Q: How does a binder grip a surface where acidic side chains sit beside exposed hydrophobic ones? That is the problem on this DUF4178 domain-containing protein from Bacteroidota.

The target sequence: MKGEEIIGSCIGKPLYGGKIQSFVLNGELIDKINVTFLKFDKWIRIVSTDEITTVEHEDNSFDKINSYGDDEFFYPIEKIEIDFSDFKKYKGKELLKWKELVWKNDNKMSFGINLYFENDLNLIIHNETIPDNNNKYIFENNLPKDLIEK

The starting nanobody, numbered sequentially along its chain: QVQLQESGGGLVAAGGSLRLSCAASGNTSSIRITGWYRQAPGKERELVASISSRGLIYYADSVKGRFTISRDNAKNTVYLAMASLKPEDTAVYYCAARVRLDILGFYNGNPRKDYWGQGTQVTVSS

The two are predicted to dock like this:
Amino acid sequence: MKGEEIIGSCIGKPLYGGKIQSFVLNGELIDKINVTFLKFDKWIRIVSTDEITTVEHEDNSFDKINSYGDDEFFYPIEKIEIDFSDFKKYKGKELLKWKELVWKNDNKMSFGINLYFENDLNLIIHNETIPDNNNKYIFENNLPKDLIEK
Amino acid sequence: QVQLQESGGGLVAAGGSLRLSCAASGNTSSIRITGWYRQAPGKERELVASISSRGLIYYADSVKGRFTISRDNAKNTVYLAMASLKPEDTAVYYCAARVRLDILGFYNGNPRKDYWGQGTQVTVSS
Repeated sequence: MKGEEIIGSCIGKPLYGGKIQSFVLNGELIDKINVTFLKFDKWIRIVSTDEITTVEHEDNSFDKINSYGDDEFFYPIEKIEIDFSDFKKYKGKELLKWKELVWKNDNKMSFGINLYFENDLNLIIHNETIPDNNNKYIFENNLPKDLIEK
Repeated sequence: QVQLQESGGGLVAAGGSLRLSCAASGNTSSIRITGWYRQAPGKERELVASISSRGLIYYADSVKGRFTISRDNAKNTVYLAMASLKPEDTAVYYCAARVRLDILGFYNGNPRKDYWGQGTQVTVSS
């Protein structure tokens, strides 16, 4: 996983909010959860795709609408709780630890992250491993099939 | 742009073997996953097997132990070796490639697009 130091710096800090960037191609929604943004003391972004999970700092530039070629490519950004109301439970909860989610048969293949919060709350951000490359949320400590914690 | 050409389908007796080929052309370096799907009449298209660019292989439970997916990078070709064929394997088999779409880089979460071949018929007689 890339960005272990960045997610590690969030331990002990409360989660203030989150946003999703989606991807739309020619008016068709392709990826609902293309990028996840989480706000602790600062914003981070989390992406799981191509068997890699990456956490990076986000400099508050994600509110821009990006388009190309007569709006063929569109990247709308919305608050997570608009479409995922379970996310509301996590606001104000401190991050306690995290675990990378890897393929059971090859731990170099990363498909997400499990975030452990206060009050036994878990937020799993994972790639649907096969055949889709879409990210999904699980709002409990219930690992996707064929993934293990590393 | 990626173009996919399937070959190797046909009629075979139960218990027999076939090998399907999926030759890719165009921007093949952007392919991240190649998969074989099948669709029998009146049924939904289902994933049979896939191989990722990093070597992750998946098989549907219905074909495990009978089918083998492999890749020849020099030929840009993915194969599906089918053994111990059953009448239930009768379907149109499609090759699909998932391509990384890296057109806009500002908040690029690696969006993707799938390309499909035209399909090849496999018929297993009793």

A: It needs to cover the hydrophobic patches while giving nearby polar groups partners to replace water. All structures and outcomes here are computed rather than measured, reflecting how a model judges each variant's interface.

Q: So if I introduce R to Y at position 32, R to N at 100, P to M at 111 and R to L at 112, does binding go down?

A: Yes, predicted binding drops. In the starting binder, R32 and R112 form salt bridges with target D50 and D31, respectively. Removing those charges may hurt, but the variant cannot be placed reliably, and no single mutation can be blamed.

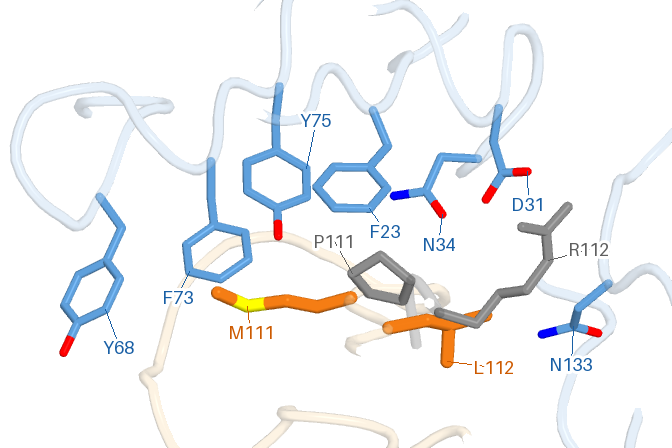
R to L at position 112 and P to M at 111 near target F23, D31 and N133, with old side chains gray, new ones orange and target residues blue. In every panel, a dashed line is a polar contact in that particular model; the description keeps to bonds found in a majority of the models.

Q: Tell me whether I to L at position 33, with L to I at 56, affects binding.

A: It seems to: modelled binding weakens. Binder I33 only grazes target P131, whereas binder L56 rests against target W103, M109, F111 and I130. Branching nearer the backbone might fit that patch poorly, though the new arrangement is uncertain.

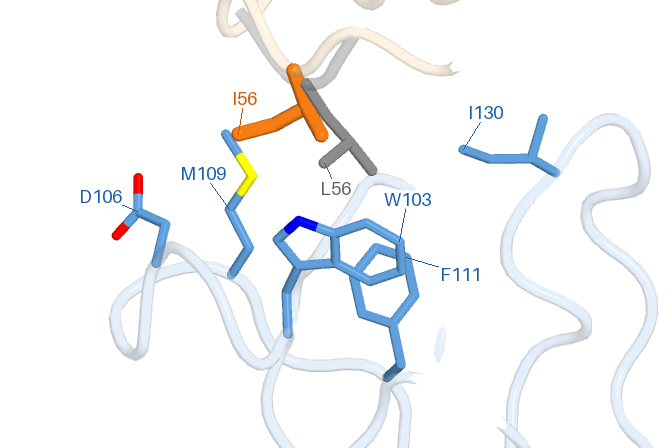
L to I at position 56, overlaid on the earlier pose beside target W103, M109, F111 and I130.

Q: What do I to P at position 103 and L to P at 104 do to affinity?

A: They raise it in the prediction, and this becomes the parent sequence. Binder position 103 has no steady partner before; now both prolines meet target F73, and 104 keeps target Y68. Their rings may stiffen the CDR3 loop while offering a surface that suits aromatics.

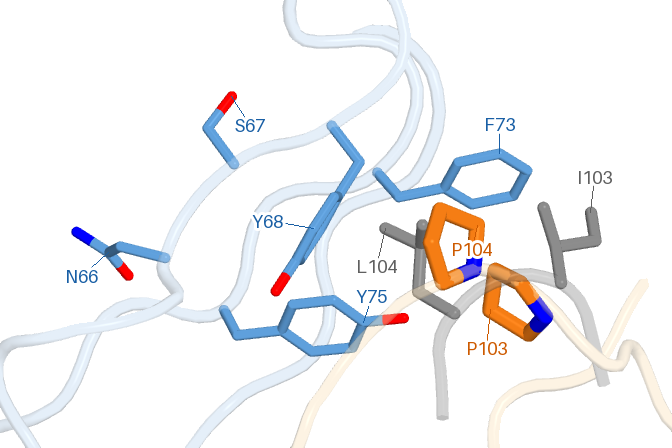
I to P at position 103 and L to P at 104 near target Y68, F73 and Y75.

Q: Categorise Y to V at position 107 with P to W at 111: affinity-enhancing, affinity-reducing or affinity-neutral.

A: Affinity-reducing, as computed. Valine loses the tyrosine's packing around target R45 and F62 and its hydrogen bonds to target E58 and S61. Tryptophan gives up the proline's contact with target F23 and merely brushes target N34. Either loss could matter.

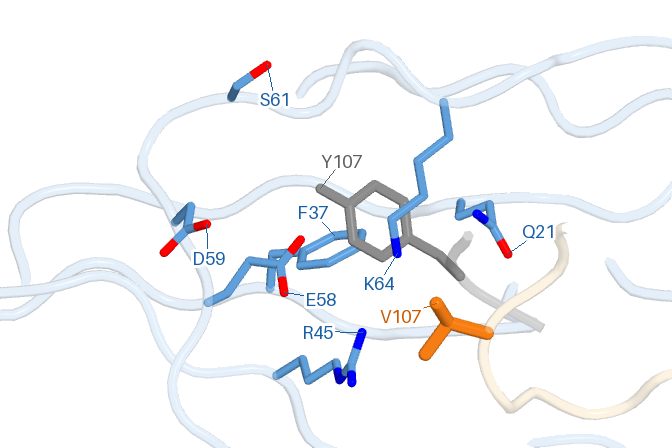
Y to V at position 107 near target R45, E58 and S61.

Q: Give a verdict on Y to E at position 58 with Y to N at 107: tighter, looser or the same?

A: About the same predicted binding, so the parent sequence stays. Binder position 58 trades target I130 for packing against target W103 and a hydrogen bond to target T129, while binder N107 finds no stable partner. Gains and losses may cancel.

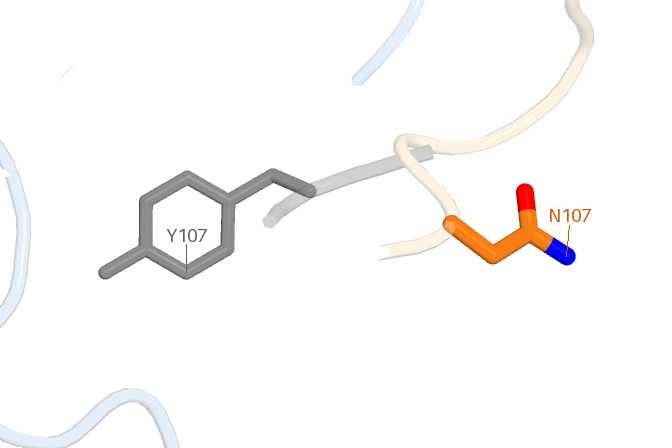
Y to N at position 107, with the old binder overlaid on the new pose and no target residue near enough to draw.

Q: What happens when the binder carries P to D at position 111 and R to M at 112?

A: Binding is predicted to improve, and both mutations are kept. Binder D111 retains target F23 and adds hydrogen bonds to target N34 and Y75, which proline's side chain cannot make. Binder R100 also gains one to target T49. These may outweigh the lost salt bridge to target D31, as the methionine makes only glancing contacts.

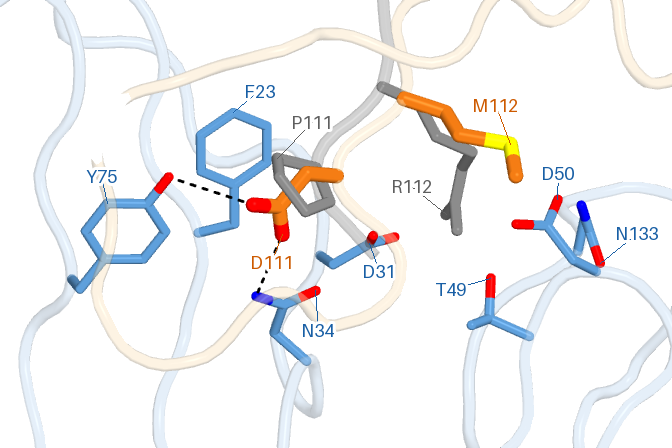
P to D at position 111 and R to M at 112 near target F23, D31, N34 and Y75.

Q: If I introduce F to I at position 106 and D to P at 111, does binding go down?

A: Yes, it drops sharply in the model. Binder position 106 leaves target I65. Proline still touches target F23, but the aspartate's hydrogen bonds vanish, as do those from binder R100 to target T49 and from binder N110's backbone to target N34. That suggests an interdependent polar network.

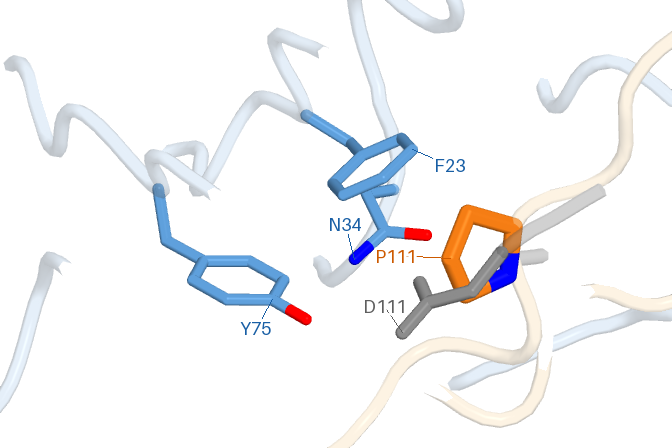
D to P at position 111 near target F23, N34 and Y75.

Q: Tell me whether this set affects binding: F to M at position 106, Y to T at 107, N to Y at 110 and M to I at 112.

A: It seems to: predicted binding weakens greatly, leaving no dependable structure. In the parent sequence, N110 hydrogen-bonds to target N34, T49 and N133. Tyrosine may be too bulky there, though three other mutations cloud that reading.

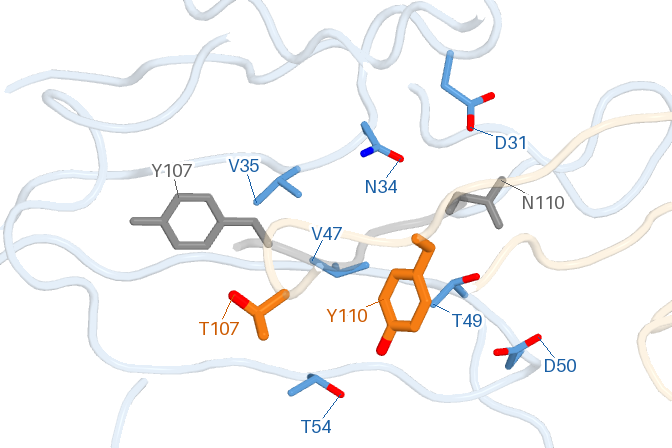
N to Y at position 110 and Y to T at 107, overlaid on the earlier pose near target D31, N34 and T49.

Q: What does F to Y at position 106 do to affinity?

A: It leaves expected affinity about level and is not kept. The ring moves from target I65 to target R45, where it packs and hydrogen-bonds, apparently an even exchange.

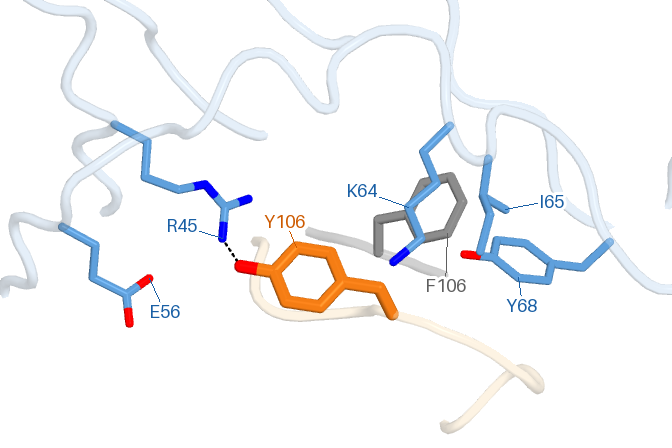
F to Y at position 106 near target R45 and I65.

Q: How would you categorise F to R at position 106?

A: Affinity-neutral in the prediction, so the parent sequence stands. A salt bridge to target D59 replaces packing against target I65. This position seems able to reach quite different partners.

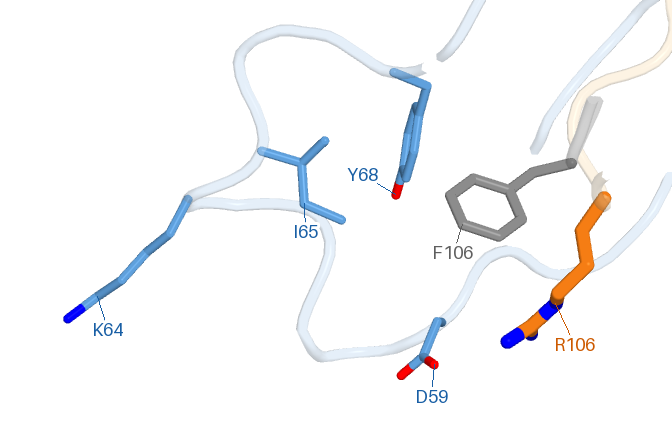
F to R at position 106 near target D59 and I65.

Q: Your verdict on R to H at position 54: tighter, looser or the same?

A: Looser, as modelled. Histidine still touches and hydrogen-bonds to target E51, but loses arginine's salt bridge there and its contact with target M109. A shorter, mostly uncharged side chain probably suits this acidic spot less well.

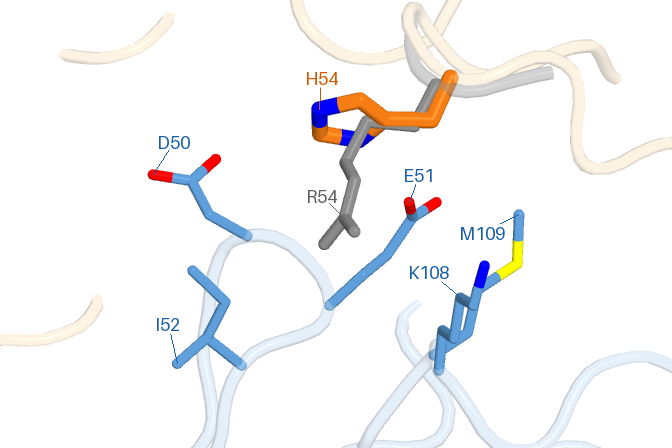
R to H at position 54 near target E51 and M109.

Q: What happens when the binder carries Y to N at position 107 alone?

A: Predicted binding improves, giving a new parent sequence. Asparagine gives up packing against target R45 and I65, but binder N110 gains packing against target N34 and hydrogen bonds to target N127 and N133. The benefit may be indirect, with the smaller residue letting the loop settle.

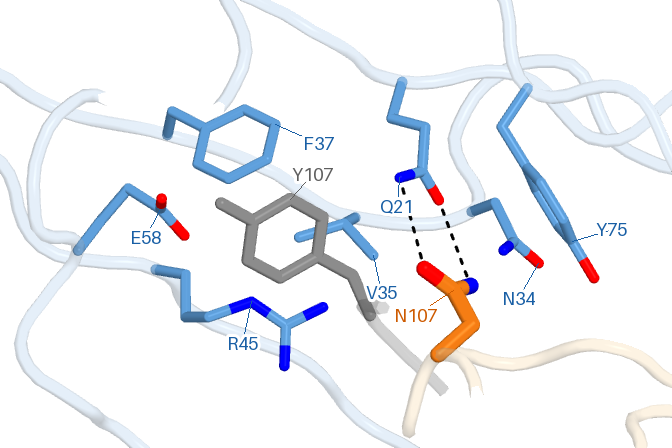
Y to N at position 107 near target N34, R45 and Y75.

Q: So if I introduce R to N at position 98 and N to H at 110, does binding go down?

A: Yes, computed binding falls steeply, and the variant's placement is unclear. In the parent sequence, R98 reaches the backbone of target T129 and P131, while binder N110 bonds to target D31, N34, T49, N127 and N133. Shortening one or enlarging the other could spoil that geometry.

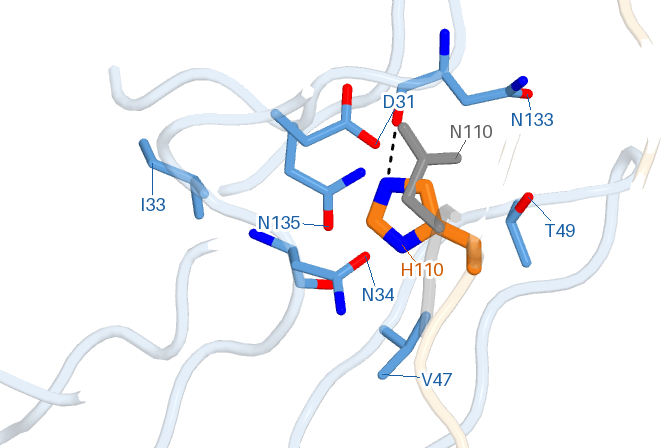
N to H at position 110 near target D31, N34, T49 and N133.

Q: Tell me whether R to G at position 98, with L to E at 101, affects binding.

A: It appears to: predicted binding is far weaker. Glycine removes the side chain lying against target D132 and N133, and glutamate puts charge where leucine meets target F23. Both are plausible costs, but no trustworthy structure shows which matters.

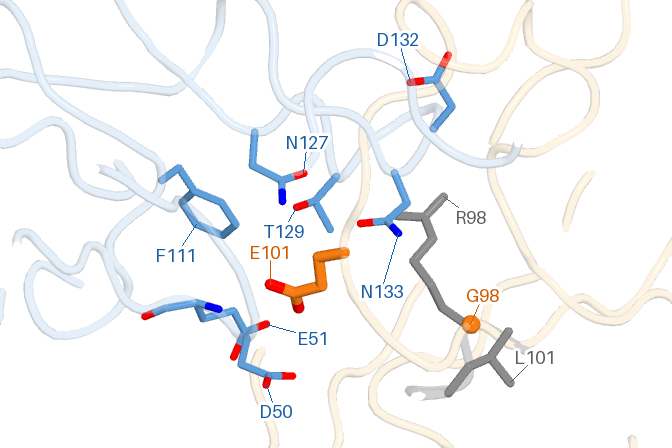
R to G at position 98 and L to E at 101, overlaid on the earlier pose near target D50, T129, D132 and N133.

Q: What do L to F at position 56, Y to L at 58, R to Y at 98 and F to R at 106 do to affinity?

A: They raise modelled affinity, and all four carry forward. Binder F56 adds target M109 to its contacts with target E51, W103 and F111. Binder L58 keeps target W103 but releases target I130, which binder Y98 and S50 now cover. Y98 also preserves a hydrogen bond to target P131's backbone, while binder R106 leaves target Y68 and Y75 and hardly engages. Better hydrophobic coverage may explain the gain, but the credit belongs to the set.

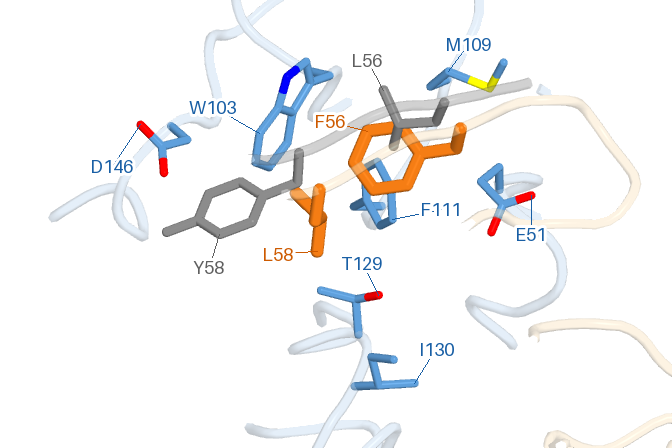
L to F at position 56 and Y to L at 58 near target W103, M109, F111 and I130.

Q: Categorise R to F at position 106 with D to P at 111.

A: Affinity-reducing, by prediction. Binder position 106 only skims the target either way. Proline keeps target F23 but loses the hydrogen bonds to target N34 and Y75, and binder R100 again loses target T49. Both returns to proline point to the aspartate's value, although neither isolates it.

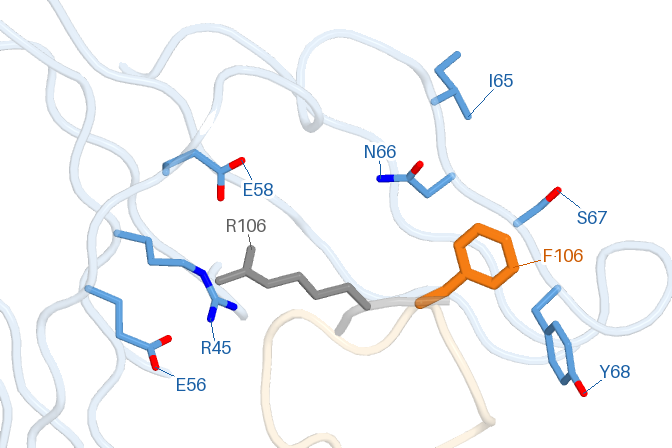
R to F at position 106 near target R45, E58 and S67.

Q: And the verdict on R to A at position 54?

A: Much looser in the model. Arginine hydrogen-bonds to target E51's backbone and lies against target I52; alanine scarcely reaches E51. As with histidine, the loss of length and charge is the likely cost.

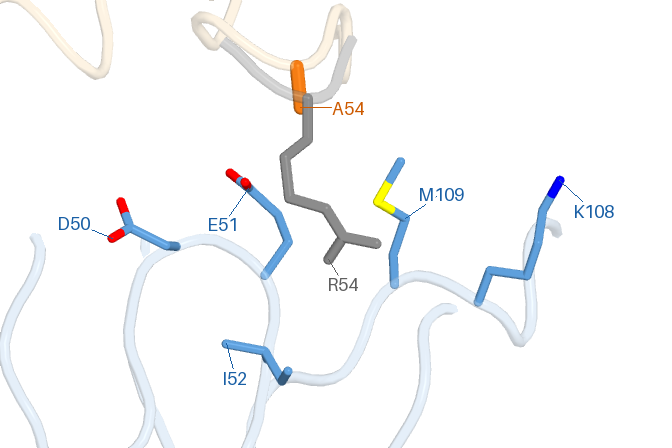
R to A at position 54 near target E51 and I52.

Q: Which design comes out best overall?

A: The variant combining binder F56, L58, Y98 and R106 with the earlier P103, P104, N107, D111 and M112. Its predicted binding is far better than the starting nanobody's, and its interface is modelled confidently.

Its sequence: QVQLQESGGGLVAAGGSLRLSCAASGNTSSIRITGWYRQAPGKERELVASISSRGFILYADSVKGRFTISRDNAKNTVYLAMASLKPEDTAVYYCAAYVRLDPPGRNNGNDMKDYWGQGTQVTVSS

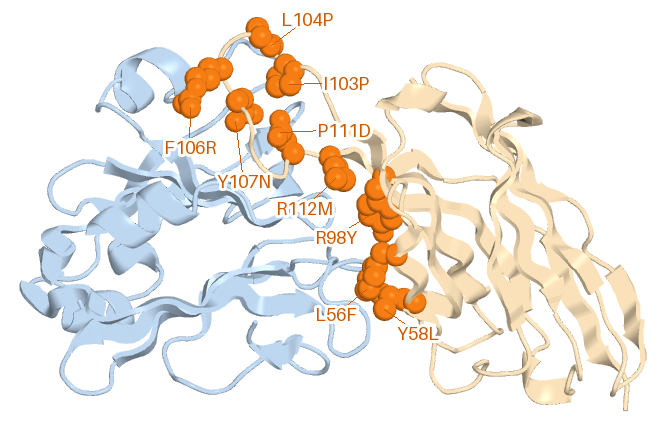
The whole final complex, with the target pale blue, the binder pale orange and side chains that differ from the start as orange spheres.

Q: What does this target want from a binder?

A: The predictions favor arginines at binder positions 32, 54 and 100, around target D50 and E51. They favor hydrophobic or aromatic side chains at binder 56, 58 and 98, over target W103, M109, F111 and I130. Binder L101 and the prolines at 103 and 104 cover the aromatic patch around target F23 and F73. Small polar residues, binder N107, N110 and D111, together supply hydrogen bonds to target N34, T49, Y75 and N127.

Binder position 106 is more permissive, accepting phenylalanine, tyrosine or arginine. The clearest thing to avoid is shortening binder R54. Variants with several mutations also argue, less directly, against rings at binder 110, proline at 111 and small residues at 98.